# Reading a minibinder's interface with a RelE/ParE toxin

Our starting design was a helical minibinder of 94 residues, set against a type II toxin-antitoxin system toxin of the RelE/ParE family. Every structure and binding outcome here was computed, and none was measured.

Target sequence: MYELKFDKNAADFLNKLEKEDKERIWDKLQQCKLNPFHFLEHLEDIEGFKLRVGDYRVVVDVDRTNNILHILKIGHRKNIYEN

Starting binder: QPPLDLDSPKNKSLMKAFHKAASKRVARNAPGDEKAKEFLDVIKGLIDKGGLKTADQIIQIIADFFKANPELAEKLDAEKVFDNLDDILLLMEP

The predicted pose of the binder on its target:
């Protein structure tokens, strides 16, 4: 099982969210601790991974050696290209 | 929103990763397409010029190109191009 470690900017972003969004992101991250590669997608041509949670995106670095998920950034996604 | 310094080594490296991903998509989905080559030149121009731009300005430059070239937007799957761009911009530093 992996441990979660948050960068300051990611923690600050998460703490500012409405309760429902914060809980949704937190619950998804708890699921990632058990089976990270089931939920994480590789970033394109960049080292690291992303996790999609509704309209939010979480950037994660996976330390397999120490079993740590480093939460580097959390941001709100705004897709301007709609079908 | 704060401007991003495209001359910073990290942000320039991220834009180069976007260009590389876009180049692979062009080679796969639109080989030999002149508008696809122009699209890649727009991205390379952002890298070469550098300077300060907001995330919205960078998104708008790419969006304007796809609005002017809707067949290319379809060939390249513009939603996936913007999905990748969103990841790139999220990682950038002011």
């Amino acid at each position: 099982m992996y441990e979660l470690k948050f960068d300051k900017n990611a923690a600050d972003f998460l703490n500012k969210l409405e309760k429902e969004d914060k809980e949704r992101i937190w619950d998804k991250l708890q699921q990632c601790k058990l089976n990270p590669f089931h939920f994480l997608e590789h970033l394109e041509d960049i080292e690291g991974f992303k996790l999609r949670v509704g309209d939010y995106r979480v950037v994660v670095d996976v330390d397999r050696t120490n079993n740590i998920l480093h939460i580097l950034k959390i941001g709100h996604r705004k897709n301007i290209y709609e079908n | 929103q704060p401007p991003l310094d495209l001359d910073s080594p990290k942000n320039k490296s991220l834009m180069k990763a976007f260009h590389k991903a876009a180049s692979k998509r062009v080679a796969r989905n639109a080989p030999g397409d002149e508008k696809a080559k122009e699209f890649l030149d727009v991205i390379k121009g952002l890298i070469d010029k550098g300077g300060l731009k907001t995330a919205d300005q960078i998104i708008q430059i790419i969006a304007d190109f796809f609005k002017a070239n809707p067949e290319l937007a379809e060939k390249l799957d513009a939603e996936k191009v913007f999905d990748n761009l969103d990841d790139i911009l999220l990682l950038m530093e002011p």

The binder's helix 5 lay across the target's strands. Its Asp83 formed salt bridges with the target's Lys50, Arg52 and Arg57, and its Asp87 also paired with Lys50. Further along, the binder's Leu90 rested against the target's Arg57, Lys73 and Gly75, while Leu91 met the target's Ile46 and Val59.

On one side, helix 1 ran beside the target loop containing Glu44, Asp45 and Ile46. On the other, the binder's Ile59 touched the target's Ile80, and its Phe66, Ala78 and Phe82 gathered around the target's Tyr81. Each mutant was built on the best design up to that point, the current lead, and compared with it.

## 1. Asp87Tyr and Met92Asp

With Asp87Tyr and Met92Asp together in helix 5, the modelled interface deteriorated sharply. Tyrosine gave up the salt bridge to the target's Lys50, instead touching Leu43, Ile46 and Val59, among others, and hydrogen bonding to Asp61 and the backbone of Glu47. Asp92 lacked methionine's backbone hydrogen bond to the target's Lys73. The binder shifted, and its Asp83 parted from the target's Arg57.

The new contacts apparently could not replace the lost polar ones, although we cannot divide the blame between the changes. The starting design remained the current lead.

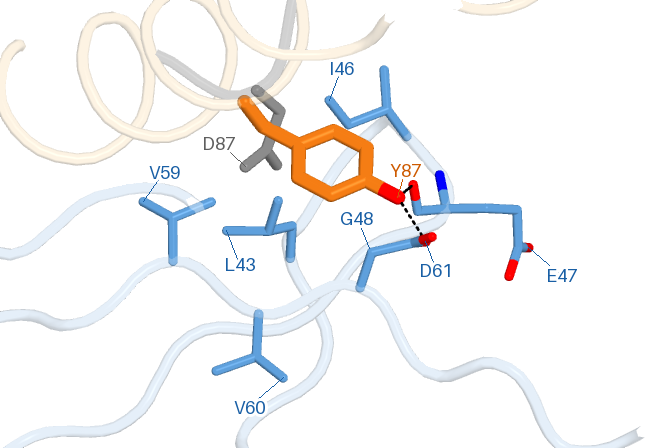
Asp87Tyr near the target's Leu43, Ile46, Glu47, Val59 and Asp61, with the old binder laid onto the new pose, the old side chain gray, the new one orange and target residues blue. Throughout, dashed lines are the polar contacts of just the one model drawn; only those that persist from model to model count as bonds in the text.

## 2. Ala21Ser and Ile59Ala

Ala21Ser in helix 1, paired with Ile59Ala in helix 3, improved the modelled interface. Ala21 had simply rested against the target's Glu44, whereas serine hydrogen bonded to Asp45. A small hydroxyl is a natural partner for such an acidic loop. Ala59 still reached the target's Ile80, and the binder's Asp56 gained a salt bridge to the target's Lys78. This mutant alone could not say which change helped, and both went into the current lead.

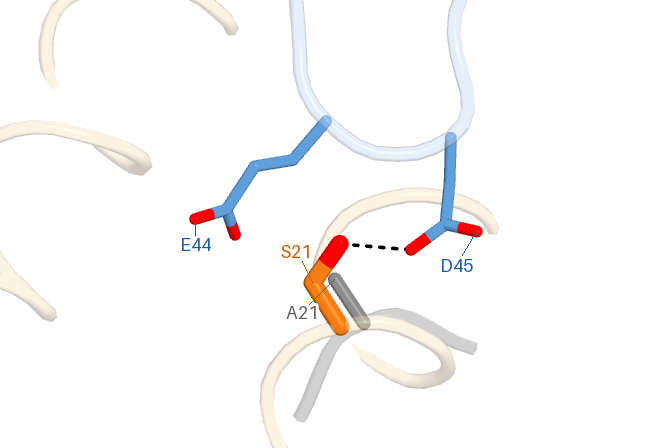
Ala21Ser beside the target's Glu44 and Asp45.

## 3. Phe66Lys

The modelled interface deteriorated greatly with Phe66Lys in helix 3. In the current lead, Phe66 had no persistent target contact. Lysine found the backbone of the target's Asn79, but far away in helix 1, the binder's Lys20 and Lys24 lost hold of the target's Asp45. Perhaps the aromatic ring supported the binder's own fold in a way a charged chain could not. Phenylalanine stayed.

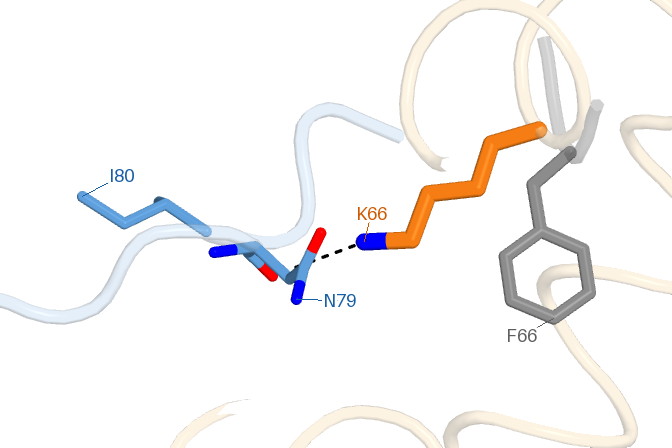
Phe66Lys near the target's Asn79 and Ile80, with the old binder laid onto the new pose.

## 4. Ile88Lys

Ile88Lys, in helix 5, brought an improvement in the modelled interface. Isoleucine had leaned on the target's Ile46. Lysine kept that contact and added a hydrogen bond to the backbone of the target's Glu44, while the binder's Asn84 also bonded to Glu44. The binder's Ala17 and Leu91 drew away from Ile46.

Lysine probably suited this spot because it offers both a hydrocarbon stem for the nonpolar neighbour and a positive tip for the acidic loop. This mutant became the current lead.

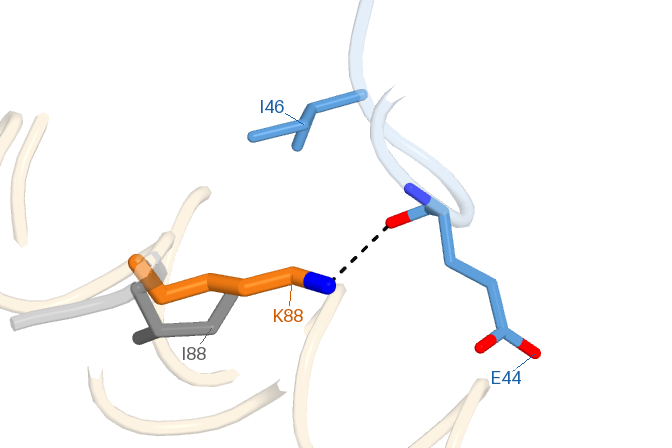
Ile88Lys beside the target's Glu44 and Ile46.

## 5. Glu79Asp

Glu79Asp left the modelled interface essentially unchanged. This helix 5 glutamate had touched the target's Tyr81 while sitting near the like-charged Glu82. The shorter aspartate engaged neither, so lost packing may have been offset by less repulsion. The change was not kept.

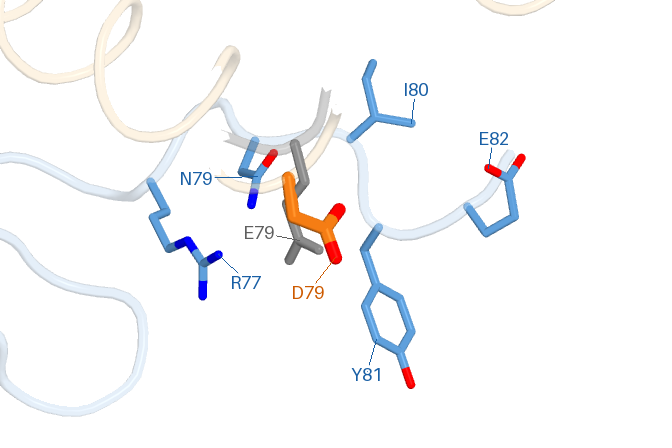
Glu79Asp near the target's Tyr81 and Glu82.

## 6. Ala17Asn

When Ala17Asn was introduced in helix 1, the modelled interface deteriorated. Alanine had sat against the target's Asp45, and asparagine met Ile46 instead. One turn along, the binder's Ser21 lost its contact with the target's Glu44 and its backbone hydrogen bond to Asp45. The larger, polar side chain may have disturbed a close fit against the loop, and we retained alanine.

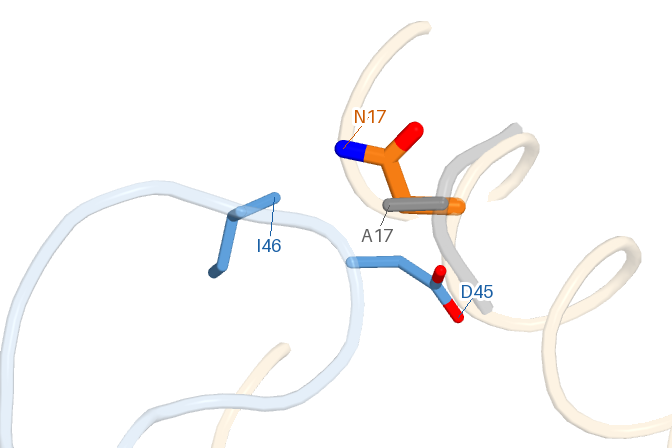
Ala17Asn beside the target's Asp45 and Ile46.

## 7. Asp86Glu

Lengthening a helix 5 acid through Asp86Glu made no real difference to the modelled interface. Both residues touched the target's Lys78, and glutamate also formed a salt bridge with Arg57. That arginine already had an acidic partner in the starting design, so another may have added little. The current lead kept aspartate.

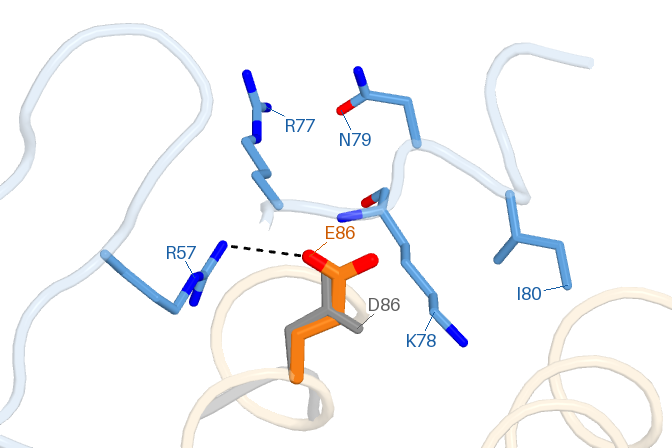
Asp86Glu near the target's Arg57 and Lys78.

## 8. Ala55Val

The modelled interface held steady with Ala55Val in helix 3. Alanine had only grazed the target's Lys78, and valine made fuller contact. Covering more of a flexible lysine seemed to be worth little, and valine was not carried forward.

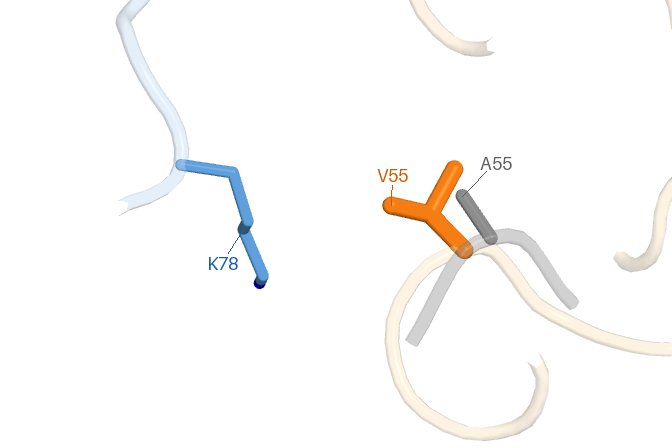
Ala55Val beside the target's Lys78.

## 9. Glu93Met

Glu93Met, in the binder's C-terminal loop, improved the modelled interface. Glutamate had no lasting contact, whereas Met93 made a backbone hydrogen bond to the target's Lys73. The binder's Leu90 lost its own backbone bond to that lysine, and hydrogen bonds from Asn84 and the Ser21 backbone to the acidic loop also disappeared.

Those exchanges do not readily explain the gain. Since the new bond used the backbone, methionine may have helped indirectly, by changing how the tail lay. It joined the current lead.

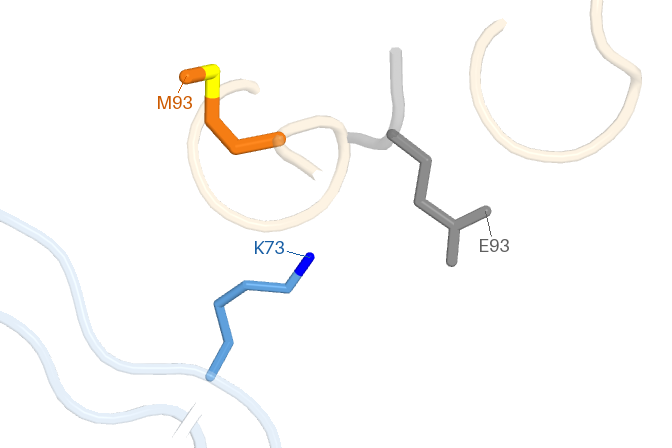
Glu93Met near the target's Lys73, with the old binder laid onto the new pose.

## 10. Ala59Ile

Restoring the original helix 3 residue with Ala59Ile left the modelled interface much as it was. Alanine had touched the target's Ile80, and isoleucine now touched Lys78. This indifference suggests that Ala21Ser supplied the gain in mutant 2, though the binder had changed elsewhere since then. Alanine remained in place.

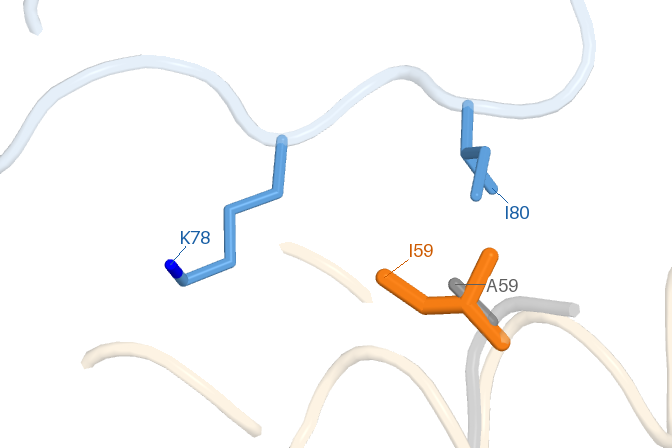
Ala59Ile near the target's Lys78 and Ile80.

## 11. Asp86Asn and Leu91Met

Combining Asp86Asn and Leu91Met in helix 5 caused the modelled interface to deteriorate. The neutral Asn86 only brushed the target's Lys78, which aspartate had contacted more fully. Met91, like leucine, rested on the target's Val59. Removing a charge near basic residues could have been costly, as could replacing a branched side chain with a more flexible one. The effects could not be separated, and neither change was kept.

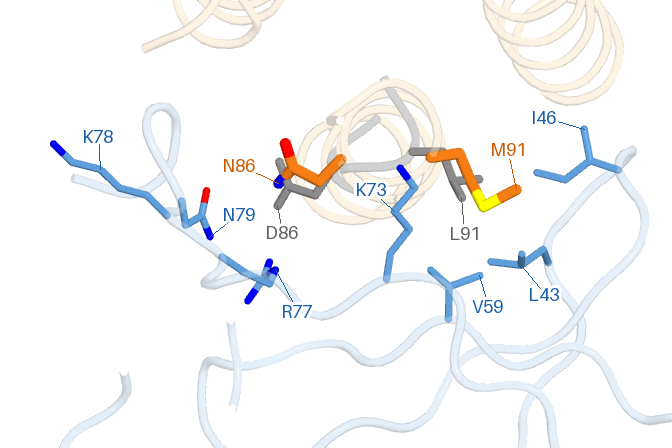
Asp86Asn and Leu91Met, with target residues including Val59, Arg77 and Lys78.

## 12. Ala78Leu

Ala78Leu neither improved the modelled interface nor made it deteriorate. This helix 5 alanine had touched the target's Tyr81, but leucine, despite its size, found no stable partner on the target. That small contact appeared dispensable, and the current lead stood.

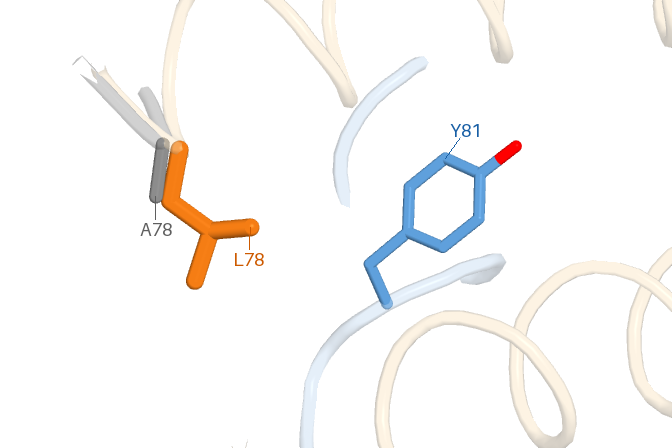
Ala78Leu near the target's Tyr81.

## 13. Ala63Ser

With Ala63Ser in helix 3, the modelled interface stayed about the same. Alanine had lain against the target's Tyr81, while serine made no regular contact and its hydroxyl found no partner there. Again, losing a single light touch on this ring seemed tolerable. We continued with alanine.

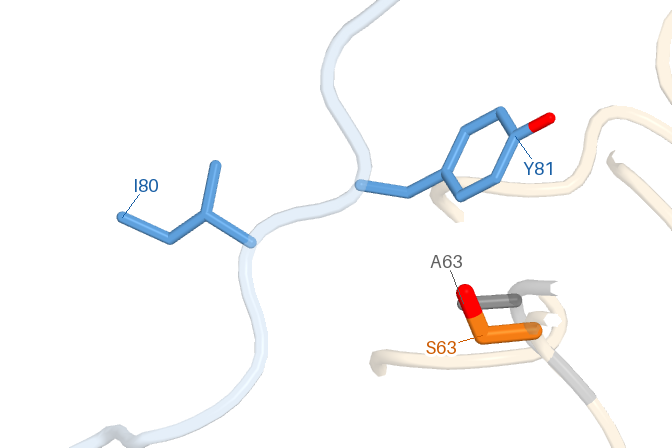
Ala63Ser near the target's Ile80 and Tyr81.

## 14. Phe82Leu

No appreciable change in the modelled interface followed Phe82Leu in helix 5. Leucine met the target's Tyr81 as phenylalanine had, and the binder's Lys67 also came against that ring. A nonpolar side chain apparently sufficed here without being aromatic. The current lead retained phenylalanine.

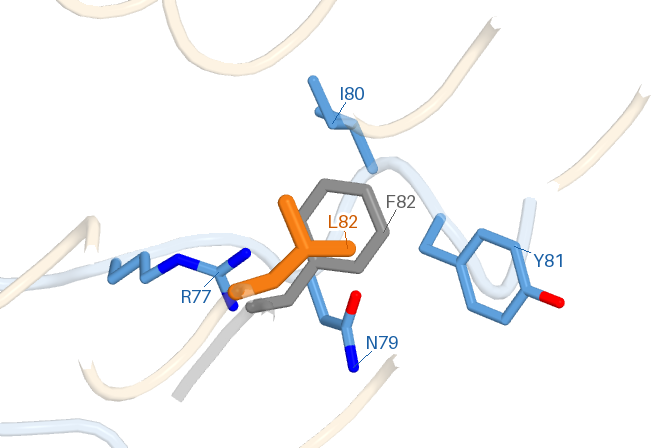
Phe82Leu beside the target's Ile80 and Tyr81.

## 15. Leu91Phe

Leu91Phe produced a large deterioration in the modelled interface. This helix 5 leucine had contacted the target's Val59, and phenylalanine reached Leu43 and Ile46 as well. The binder's Ser21 and Asn84 even regained hydrogen bonds to the acidic loop.

The contacts alone do not account for the result. A rigid ring may have crowded a site that leucine fitted comfortably, and the mutant containing methionine here also hinted that shape mattered. Leucine stayed.

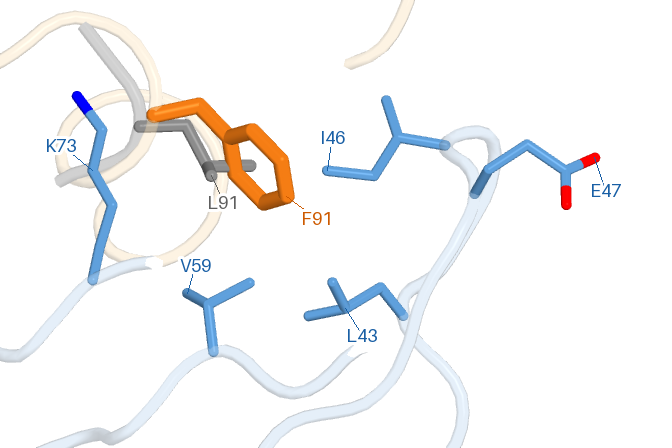
Leu91Phe among the target's Leu43, Ile46 and Val59.

## 16. Gln60Leu

The modelled interface was practically unaltered by Gln60Leu in helix 3. Glutamine had touched the target's Ile80. Leucine might seem the better chemical match, but it made no sustained contact, and the binder's Ala59 lost touch with Ile80 too. Packing at this edge seemed to matter little, and the change was not adopted.

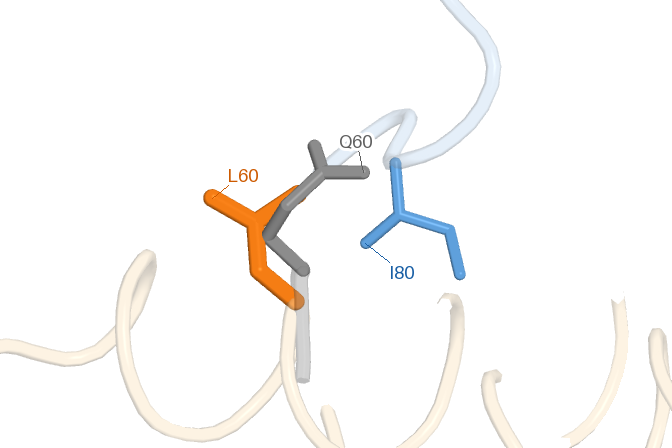
Gln60Leu near the target's Ile80.

## What this target wanted from a binder

The best design was mutant 9, carrying Ala21Ser, Ile59Ala, Ile88Lys and Glu93Met. Its modelled interface was greatly improved over the starting one and was predicted with confidence.

Final binder: QPPLDLDSPKNKSLMKAFHKSASKRVARNAPGDEKAKEFLDVIKGLIDKGGLKTADQIAQIIADFFKANPELAEKLDAEKVFDNLDDKLLLMMP

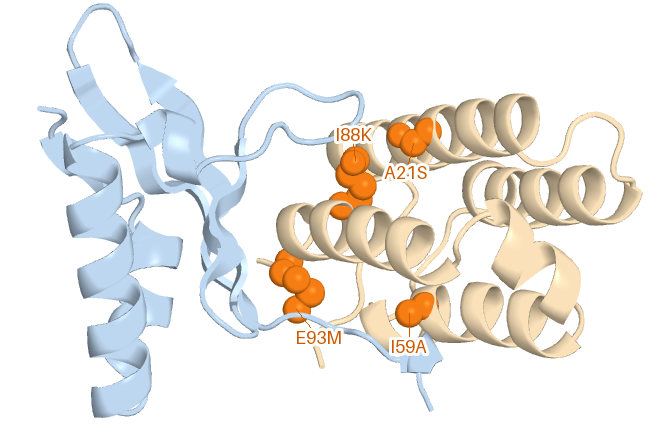
The whole final complex, with the target pale blue, the binder pale orange and side chains that differ from the start shown as orange spheres.

The predictions favored a helix 5 that presented acids to the target's basic strands. The binder's Asp83 paired with the target's Lys50, Arg52 and Arg57, and its Asp87 with Lys50 and Arg57, although neither position was tested alone. Either acid served at binder position 86. The binder's Leu90 and Leu91 supplied nonpolar packing, and its tail, with methionine at 93, held the target's Lys73 through the backbone.

At the target loop from Glu44 to Ile46, the predictions favored a small residue at binder position 17, probably serine at 21, and lysine at 88, alongside the existing salt bridge from the binder's Lys24. The edge around the target's Lys78, Ile80 and Tyr81 tolerated several substitutions but rewarded none of the single changes tried.

The predictions argued against lysine in place of the binder's Phe66, asparagine at 17 and an aromatic ring at 91. They also disfavored both double changes that removed an acid from position 86 or 87. Extra contacts were no guarantee of better predicted binding, which seemed to depend more on matching the target's charges while preserving the fit.